# Reading a nanobody interface on a Rhodococcus nucleotidyltransferase

Target, a Rhodococcus nucleotidyltransferase: MDKSLLRFKSFCEEVLSICDEVGVTPIIYGSLAVRHYTGDESIPVNDLDFLVPDACLGSVLAILNDREIEHSFDSEWRSLILLKGGSKIELDSIELYHPGEHHFDCFDFFGLSLKVIGLTALKAVYDEAAFNDPENPSYKKKCDILRDVPESHLGVVDGPPAAG

Starting nanobody: QVQLQESGGGLVQAGGSLRLSCAASGSTSNIRLRGWYRQAPGKEREQVAGIFINGGTIYADSVKGRFTISRDNDTVYLQMNSLKPEDTAVYYCAAFKPPFSGFRSGTIYWGQGTQVTVSS

A model of the two together, with the target as the first chain:
Amino acid sequence: MDKSLLRFKSFCEEVLSICDEVGVTPIIYGSLAVRHYTGDESIPVNDLDFLVPDACLGSVLAILNDREIEHSFDSEWRSLILLKGGSKIELDSIELYHPGEHHFDCFDFFGLSLKVIGLTALKAVYDEAAFNDPENPSYKKKCDILRDVPESHLGVVDGPPAAG
Amino acid sequence: QVQLQESGGGLVQAGGSLRLSCAASGSTSNIRLRGWYRQAPGKEREQVAGIFINGGTIYADSVKGRFTISRDNDTVYLQMNSLKPEDTAVYYCAAFKPPFSGFRSGTIYWGQGTQVTVSS
């Protein structure tokens, strides 16, 4: 594991604890998930991106305000950004950012067990990103390296929220 | 791309009801969130209600219990009950094609708006 990612461990653990208080397990996606499936440590990880049910964003926001944790909420794009020590962790609405049924995997992140988006869903995320912004070389690179990952890395199906 | 057409606005007395409709046409297959926004004269546009493709809903506190958003295929409805003069605004429907995280996000399509006027 790239030692530069160790800077996220304490902050990530705090975010997992907050999510546990509201009764949800967040799902990592984005660049860290790409590293998980590809093993490619050349992929930059400048922040951690999590998916959470949209309904929990208000409850998490209330906890952040109560504890005076630096954050900003984009109510239009349903994205909650947390900031600590120059590091960024983002909580994004599952309902808006994920294209369908959730399959997931788990992996160790410096002793933390992280739930990660399934490979098929992750491929769909980056296919959409590359389609929507075809001039972004980072999205195309991630599409290409994910294409080469064997389907044996398929995750476990996770049920939707009862209201969903 | 995506075209949105609102209908159902008009003049109604306080305590009354209206039903807004928003029909979507064009490339609609990748829309994950549909919603209603409103803008009163001299005020910023605000979210009123939203509905996700999976059926989950969002409501502004000011309309919760009075307004109901629903969806039937490419048409989204806003049932507005117990209307108040402060609900007077131009109502816009919106459709969100998926963002990706960061500054290179998805697209929001807007309707032209429909006037709702609630008289006391």

Residues are numbered sequentially along each chain, not by an antibody scheme. All structures and binding effects here are predicted by computation, and none is measured.

The site mixes hydrophobic and charged side chains. The nanobody's Arg32, in CDR1, forms a salt bridge with target Glu128, hydrogen-bonds to the backbone of target Leu96 and Tyr97, and rests against target Leu96 and Pro99. In CDR2, Phe52 lies on target Asp54, Glu95 and Leu96, and Ile58 on target Arg78.

In CDR3, Phe96 and Ile108 meet target Glu76 and Trp77, while Pro99 touches target Trp77 and Tyr97. Binder Phe100 sits in a helical patch formed by target Val125, Tyr126, Ala129 and Tyr139.

Every replacement is made in the nanobody, on the current lead, which is initially the starting design.

## Phenylalanine 52 to serine, phenylalanine 96 to isoleucine

Q: What happens when these aromatic rings go?

A: Predicted binding is far weaker, and the complex cannot be modelled with confidence. Serine is probably too small to cover target Glu95 and Leu96, though isoleucine may also fit poorly against target Trp77.

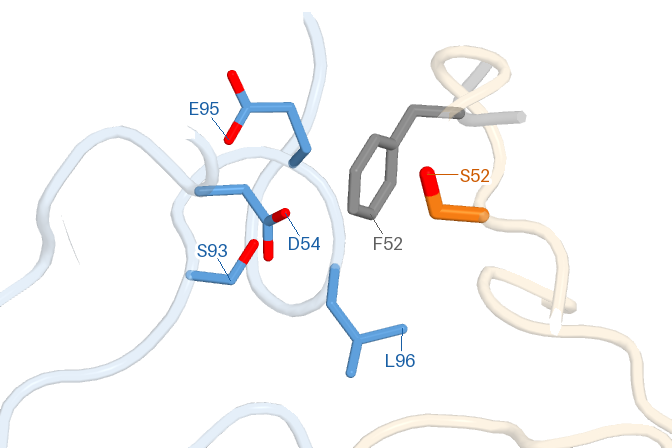
Phenylalanine 52 to serine near target Asp54, Glu95 and Leu96, with the old side chain gray, the new orange and the target blue. Dashes in these pictures mark polar contacts in a single prediction; the text goes by what most predictions agree on, which may be fewer bonds.

## Leucine 33 to aspartate, proline 98 to isoleucine, glycine 102 to valine

Q: Can lightly contacting positions change freely?

A: This design underperforms badly in silico, with no reliable placement. Binder Leu33 and Pro98 only graze target Leu96, and Gly102 brushes target Glu90. Proline and glycine may matter more for shaping CDR3.

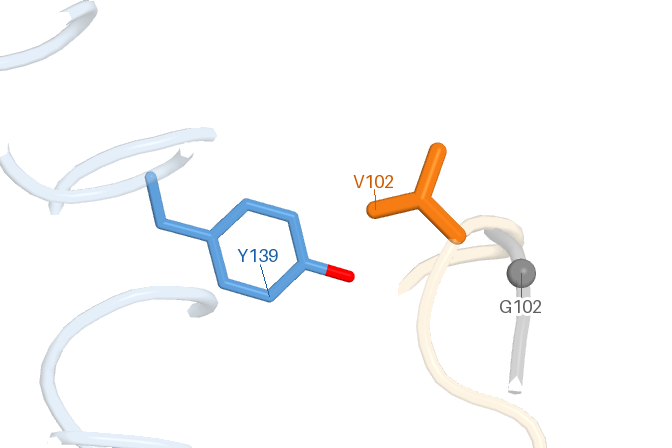
Glycine 102 to valine near target Tyr139.

## Leucine 33 to arginine, phenylalanine 52 to leucine, phenylalanine 100 to leucine

Q: Can leucines stand in for rings, alongside a new charge?

A: Predicted binding is much weaker, and the docking is uncertain. The leucines offer less surface to target Leu96 and the helical patch, while arginine brings charge near that same Leu96. Any of these could be responsible.

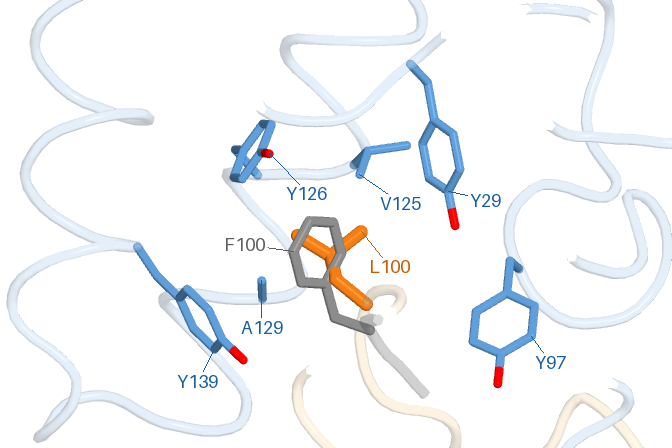
Phenylalanine 100 to leucine near target Val125, Tyr126, Ala129 and Tyr139.

## Arginine 32 to isoleucine, phenylalanine 52 to leucine, isoleucine 108 to valine

Q: How do smaller, aliphatic side chains fare?

A: They underperform by a wide margin in silico, leaving no dependable arrangement. Isoleucine cannot form a salt bridge with target Glu128, and the other replacements trim the surfaces facing target Leu96 and Trp77.

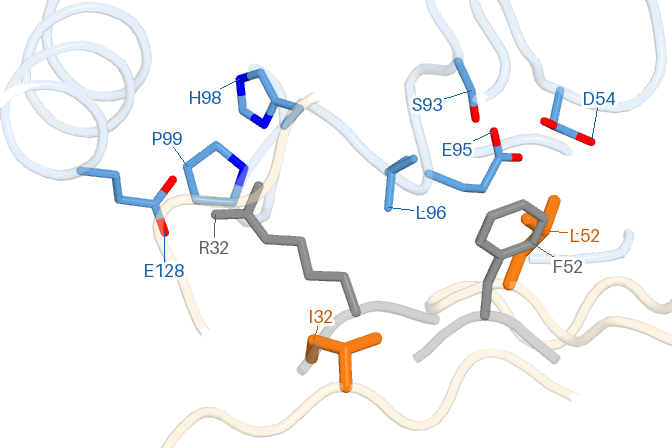
Arginine 32 to isoleucine and phenylalanine 52 to leucine, overlaid on the earlier pose near target Glu95, Leu96 and Glu128.

## Arginine 32 to leucine, proline 98 to asparagine, phenylalanine 100 to valine

Q: What follows from changing CDR1 and CDR3 together?

A: Far weaker binding is predicted, without a trustworthy complex. Leucine lacks the charge that pairs with target Glu128, asparagine may loosen CDR3, and valine presents less bulk to the helical patch. Their effects cannot be separated.

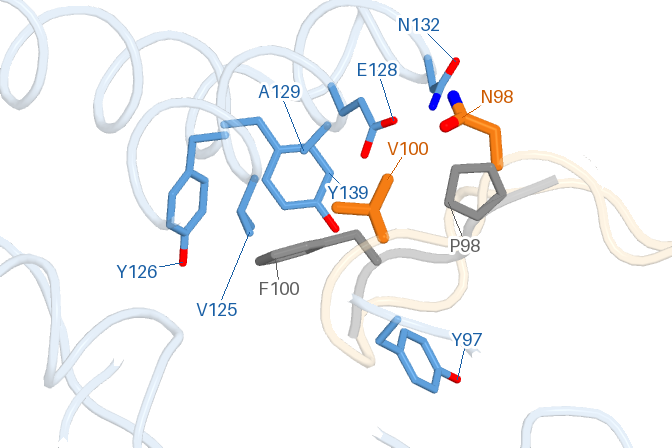
Phenylalanine 100 to valine and proline 98 to asparagine near target Tyr97, Val125, Glu128 and Tyr139.

## Asparagine 30 to glycine, arginine 32 to proline, phenylalanine 100 to tryptophan

Q: Does a larger ring suit a remodelled CDR1?

A: The design strongly underperforms in silico and finds no convincing placement. Binder Asn30 only skims target Glu128, but proline removes Arg32's salt bridge to it. Tryptophan may also crowd the helical patch.

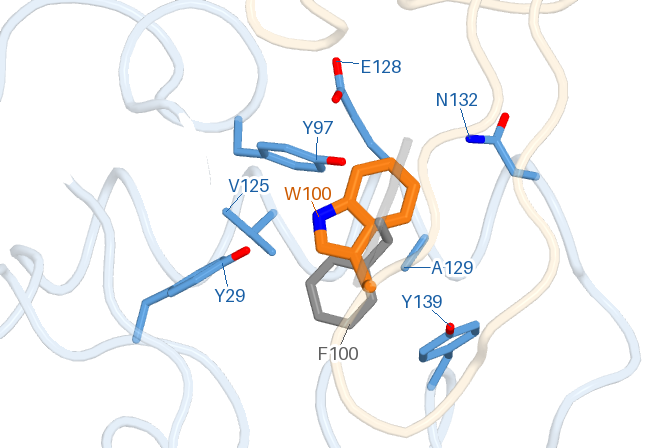
Phenylalanine 100 to tryptophan near target Val125, Ala129 and Tyr139.

## Arginine 32 to lysine

Q: Is a positive charge enough here?

A: Predicted binding is weaker, and the pose is uncertain. Lysine keeps the charge but lacks arginine's broad guanidinium group, which plausibly lets it reach target Glu128 and the backbone around target Leu96 at once.

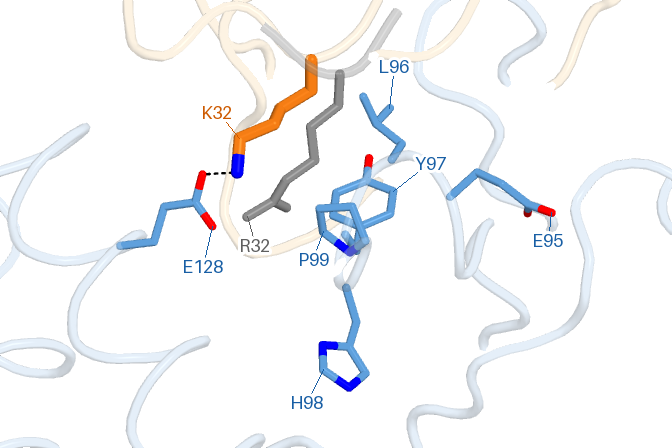
Arginine 32 to lysine near target Leu96, Tyr97 and Glu128.

## Arginine 32 to serine, phenylalanine 100 to serine

Q: Can small polar residues take these places?

A: In silico they underperform heavily, and no firm pose emerges. Serine is likely too short to reach target Glu128 from position 32, and offers little hydrophobic surface at position 100.

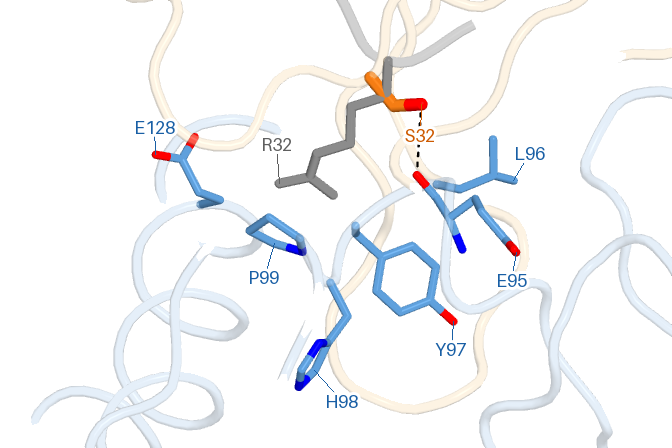
Arginine 32 to serine near target Leu96, Tyr97 and Glu128.

## Phenylalanine 96 to leucine

Q: Does the position facing target Trp77 need a ring?

A: Predicted binding is stronger with leucine, and this design becomes the current lead. Binder Leu96 keeps target Trp77 but gives up Glu76. Binder Pro98 now lies against target Trp77, Leu96 and Tyr97, suggesting that the smaller side chain lets CDR3 settle closer.

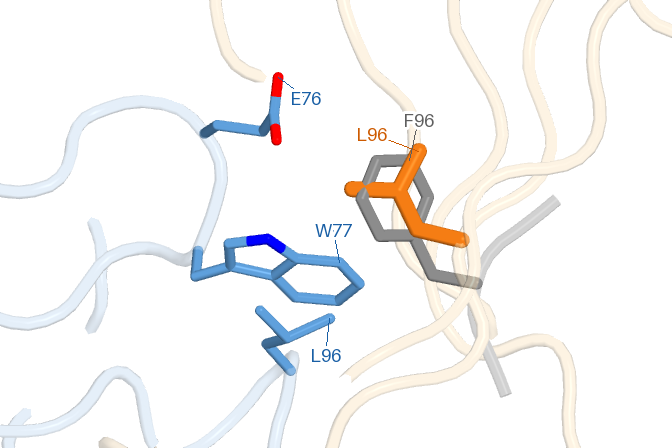
Phenylalanine 96 to leucine near target Glu76, Trp77 and Leu96.

## Leucine 33 to methionine, isoleucine 58 to valine, phenylalanine 103 to tryptophan

Q: How does reshaping these hydrophobic residues play out?

A: The design underperforms the current lead in silico. Binder Met33 and Val58 only graze target Leu96 and Arg78, where their predecessors sit snugly, and Trp103 loses a faint touch on target Tyr139. A new hydrogen bond from binder Gln47 to target Arg78 apparently does not compensate.

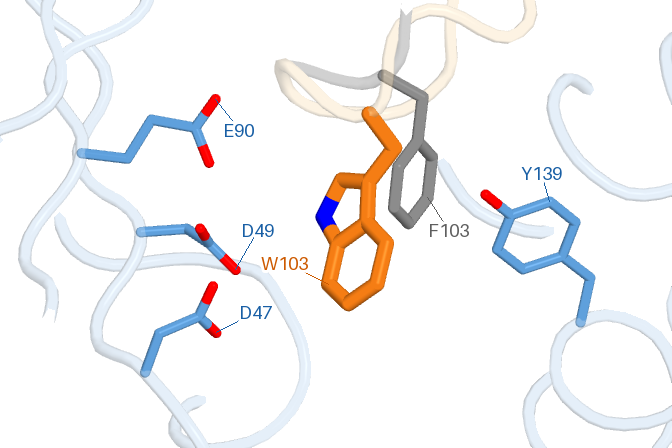
Phenylalanine 103 to tryptophan near target Glu90 and Tyr139.

## Phenylalanine 52 to methionine, asparagine 54 to glycine, glycine 106 to isoleucine

Q: What do a more flexible CDR2 and a bulkier CDR3 do?

A: Predicted binding is far weaker, with the docking unresolved. Methionine lacks the flat face lying on target Glu95 and Leu96, glycine drops a slight contact with that Glu95, and isoleucine may crowd target Trp77.

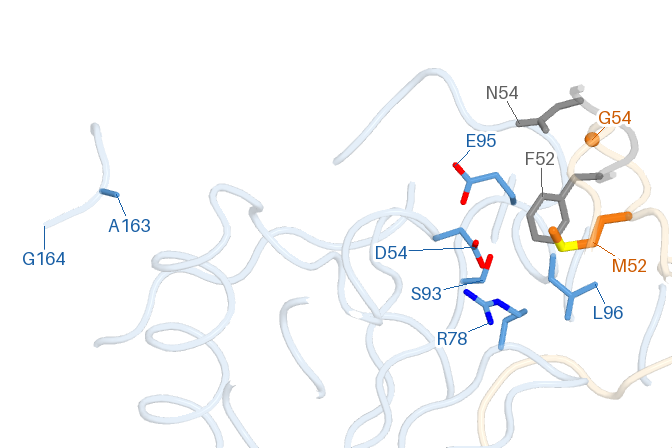
Phenylalanine 52 to methionine and asparagine 54 to glycine near target Asp54, Glu95 and Leu96.

## Phenylalanine 52 to arginine, phenylalanine 100 to methionine, isoleucine 108 to histidine

Q: Can arginine exploit target Asp54 and Glu95 in this company?

A: The design underperforms sharply in silico, and no credible complex shows such pairing. Hydrophobic contacts with target Leu96, the helical patch and Trp77 are all altered together, so the cause stays open.

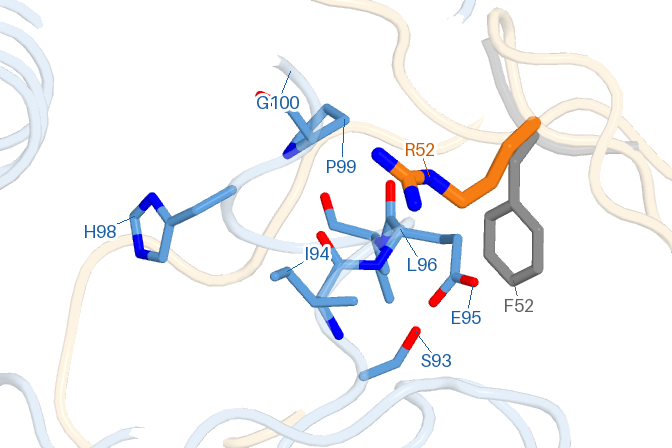
Phenylalanine 52 to arginine, overlaid on the earlier pose near target Glu95 and Leu96.

## Phenylalanine 100 to methionine, glycine 106 to methionine

Q: How does CDR3 take a pair of methionines?

A: Much weaker binding is predicted, and the placement is unreliable. Met100 may fit the helical patch poorly, or binder Gly106, which skims target Trp77, may leave no room for a side chain.

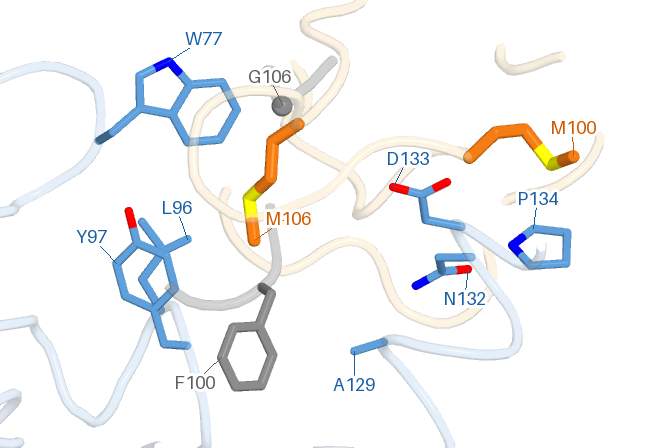
Phenylalanine 100 and glycine 106 to methionine, overlaid on the earlier pose near target Trp77, Tyr97 and Ala129.

## Serine 29 to phenylalanine

Q: What does a ring do just outside the interface?

A: Predicted binding is far weaker, with no settled pose. Binder Ser29 has no lasting contact with the target, so the contacts do not explain this.

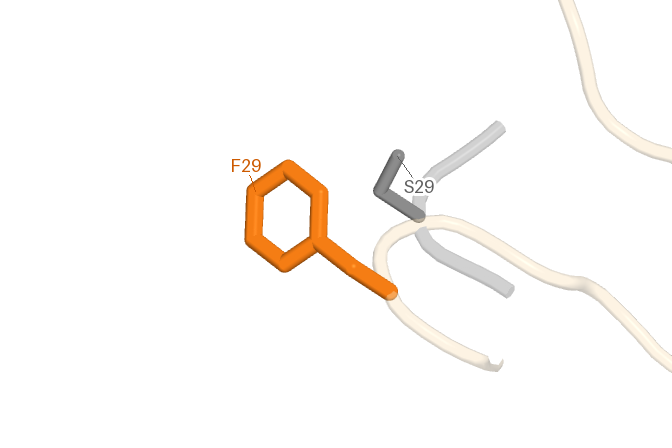
Serine 29 to phenylalanine, overlaid on the earlier pose, with no target residue close enough to draw.

## Proline 98 to glutamate

Q: Does this CDR3 position accept a charge?

A: Glutamate underperforms greatly in silico, leaving the docking in doubt. In the current lead, binder Pro98 nestles against target Trp77, Leu96 and Tyr97. An acid probably suits that hydrophobic surface poorly, particularly with target Glu128 nearby.

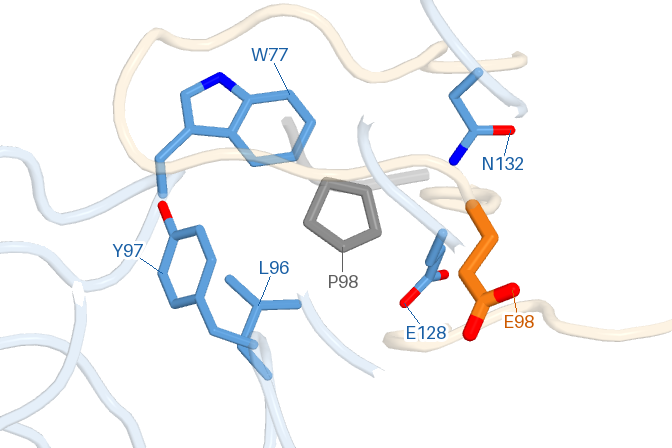
Proline 98 to glutamate, overlaid on the earlier pose near target Trp77, Leu96, Tyr97 and Glu128.

## Phenylalanine 103 to serine, serine 105 to glycine

Q: What comes of slimming this stretch of CDR3?

A: The design outperforms in silico and takes over as the current lead, keeping Leu96. Binder Phe103 barely reaches target Tyr139, whereas Ser103 and Gly102 make backbone hydrogen bonds to target Glu90. Binder Phe100 also gains contact with target Tyr29. Position 105 has no steady contact before or after, though glycine may help the loop turn.

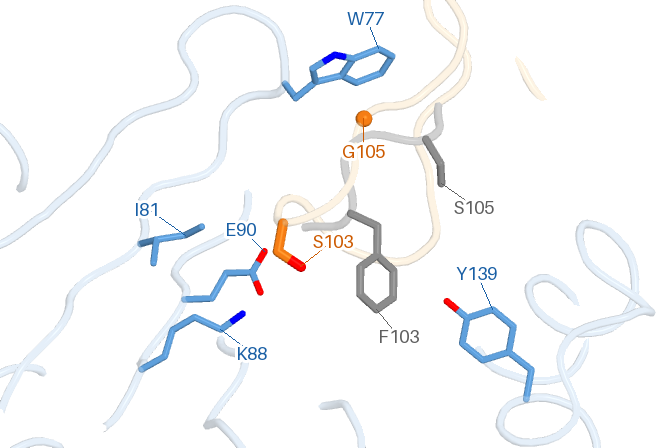
Phenylalanine 103 to serine and serine 105 to glycine near target Lys88, Glu90 and Tyr139.

## Serine 29 to phenylalanine, isoleucine 58 to phenylalanine

Q: What do added rings in CDR1 and CDR2 bring?

A: Predicted binding is about the same, so the current lead stays. Binder Phe29 reaches target Phe131, Phe58 keeps the contact with target Arg78, and Asn30 hydrogen-bonds to target Glu128. These gains may be offset, since binder Phe100 leaves target Tyr29 and Gly102 loses its bond to target Glu90. Phe29's effect appears to depend on its surroundings.

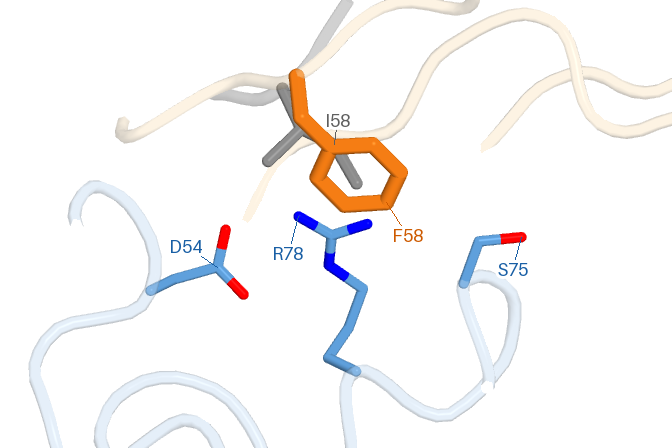
Isoleucine 58 to phenylalanine near target Asp54, Ser75 and Arg78.

## Isoleucine 58 to phenylalanine, proline 99 to glycine, phenylalanine 100 to valine

Q: How does a ring in CDR2 combine with smaller CDR3 residues?

A: Stronger binding is predicted, making this the current lead. Binder Val100 still covers the helical patch and adds a backbone hydrogen bond to target Tyr29. Gly99 leaves target Trp77 and only brushes Tyr97, but may give the loop freedom to adjust. Phe58 rests on target Arg78.

Elsewhere, binder Gln47 hydrogen-bonds to target Ser75, and Asn30 lies against target Glu128. Binder Asn30 and Arg32 lose hydrogen bonds to target Asn132 and Tyr97 respectively, and Tyr37 no longer packs against target Glu76. No single replacement can be credited, but valine's success suggests that the earlier Val100 design suffered from its accompanying changes.

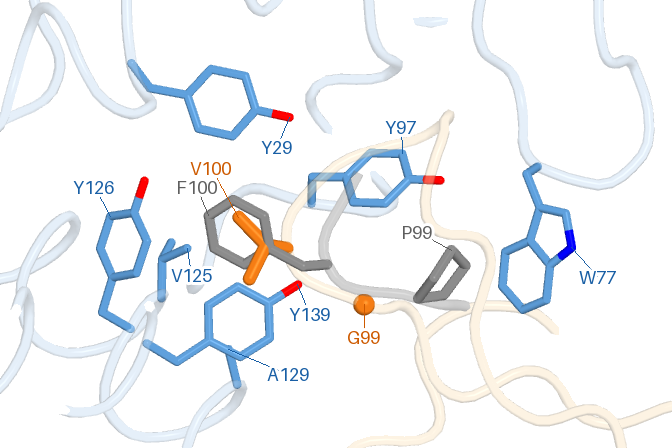
Phenylalanine 100 to valine and proline 99 to glycine near target Tyr29, Tyr97, Val125 and Tyr139.

## The resulting nanobody

This last lead is the best overall, far outperforming the start in silico with a confidently modelled interface. It carries Phe58, Leu96, Gly99, Val100, Ser103 and Gly105.

Final sequence: QVQLQESGGGLVQAGGSLRLSCAASGSTSNIRLRGWYRQAPGKEREQVAGIFINGGTFYADSVKGRFTISRDNDTVYLQMNSLKPEDTAVYYCAALKPGVSGSRGGTIYWGQGTQVTVSS

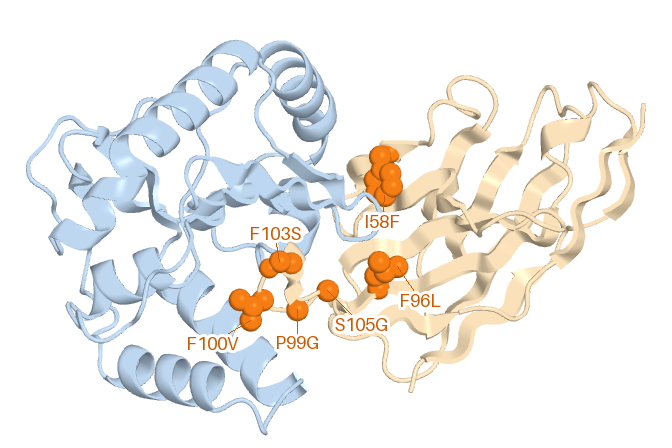
The final complex, with the target pale blue, the binder pale orange and the changed side chains as orange spheres.

## What this target wants

The predictions favor arginine at binder position 32, linking target Glu128 to the backbone of target Leu96. They also favor keeping Phe52 over target Asp54, Glu95 and Leu96, although it is only ever replaced alongside other residues.

Around target Trp77, Leu96 and Tyr97, they favor compact hydrophobic side chains: binder Leu33, Leu96, Pro98 and Ile108. Position 58 does well with isoleucine or phenylalanine against target Arg78. Position 100 suits a hydrophobic residue on the helical patch, either phenylalanine or, in a design with Gly99, valine. Small residues at 101 to 103 hydrogen-bond to target Glu90 and Asp92, while framework Tyr37 and Gln47 bond to target Glu76 and Ser75.

The predictions argue against replacing Arg32, even with lysine, and against an acid at position 98. Less certainly, they discourage bulk at Gly102 and Gly106, and phenylalanine at position 29 shows no predicted benefit.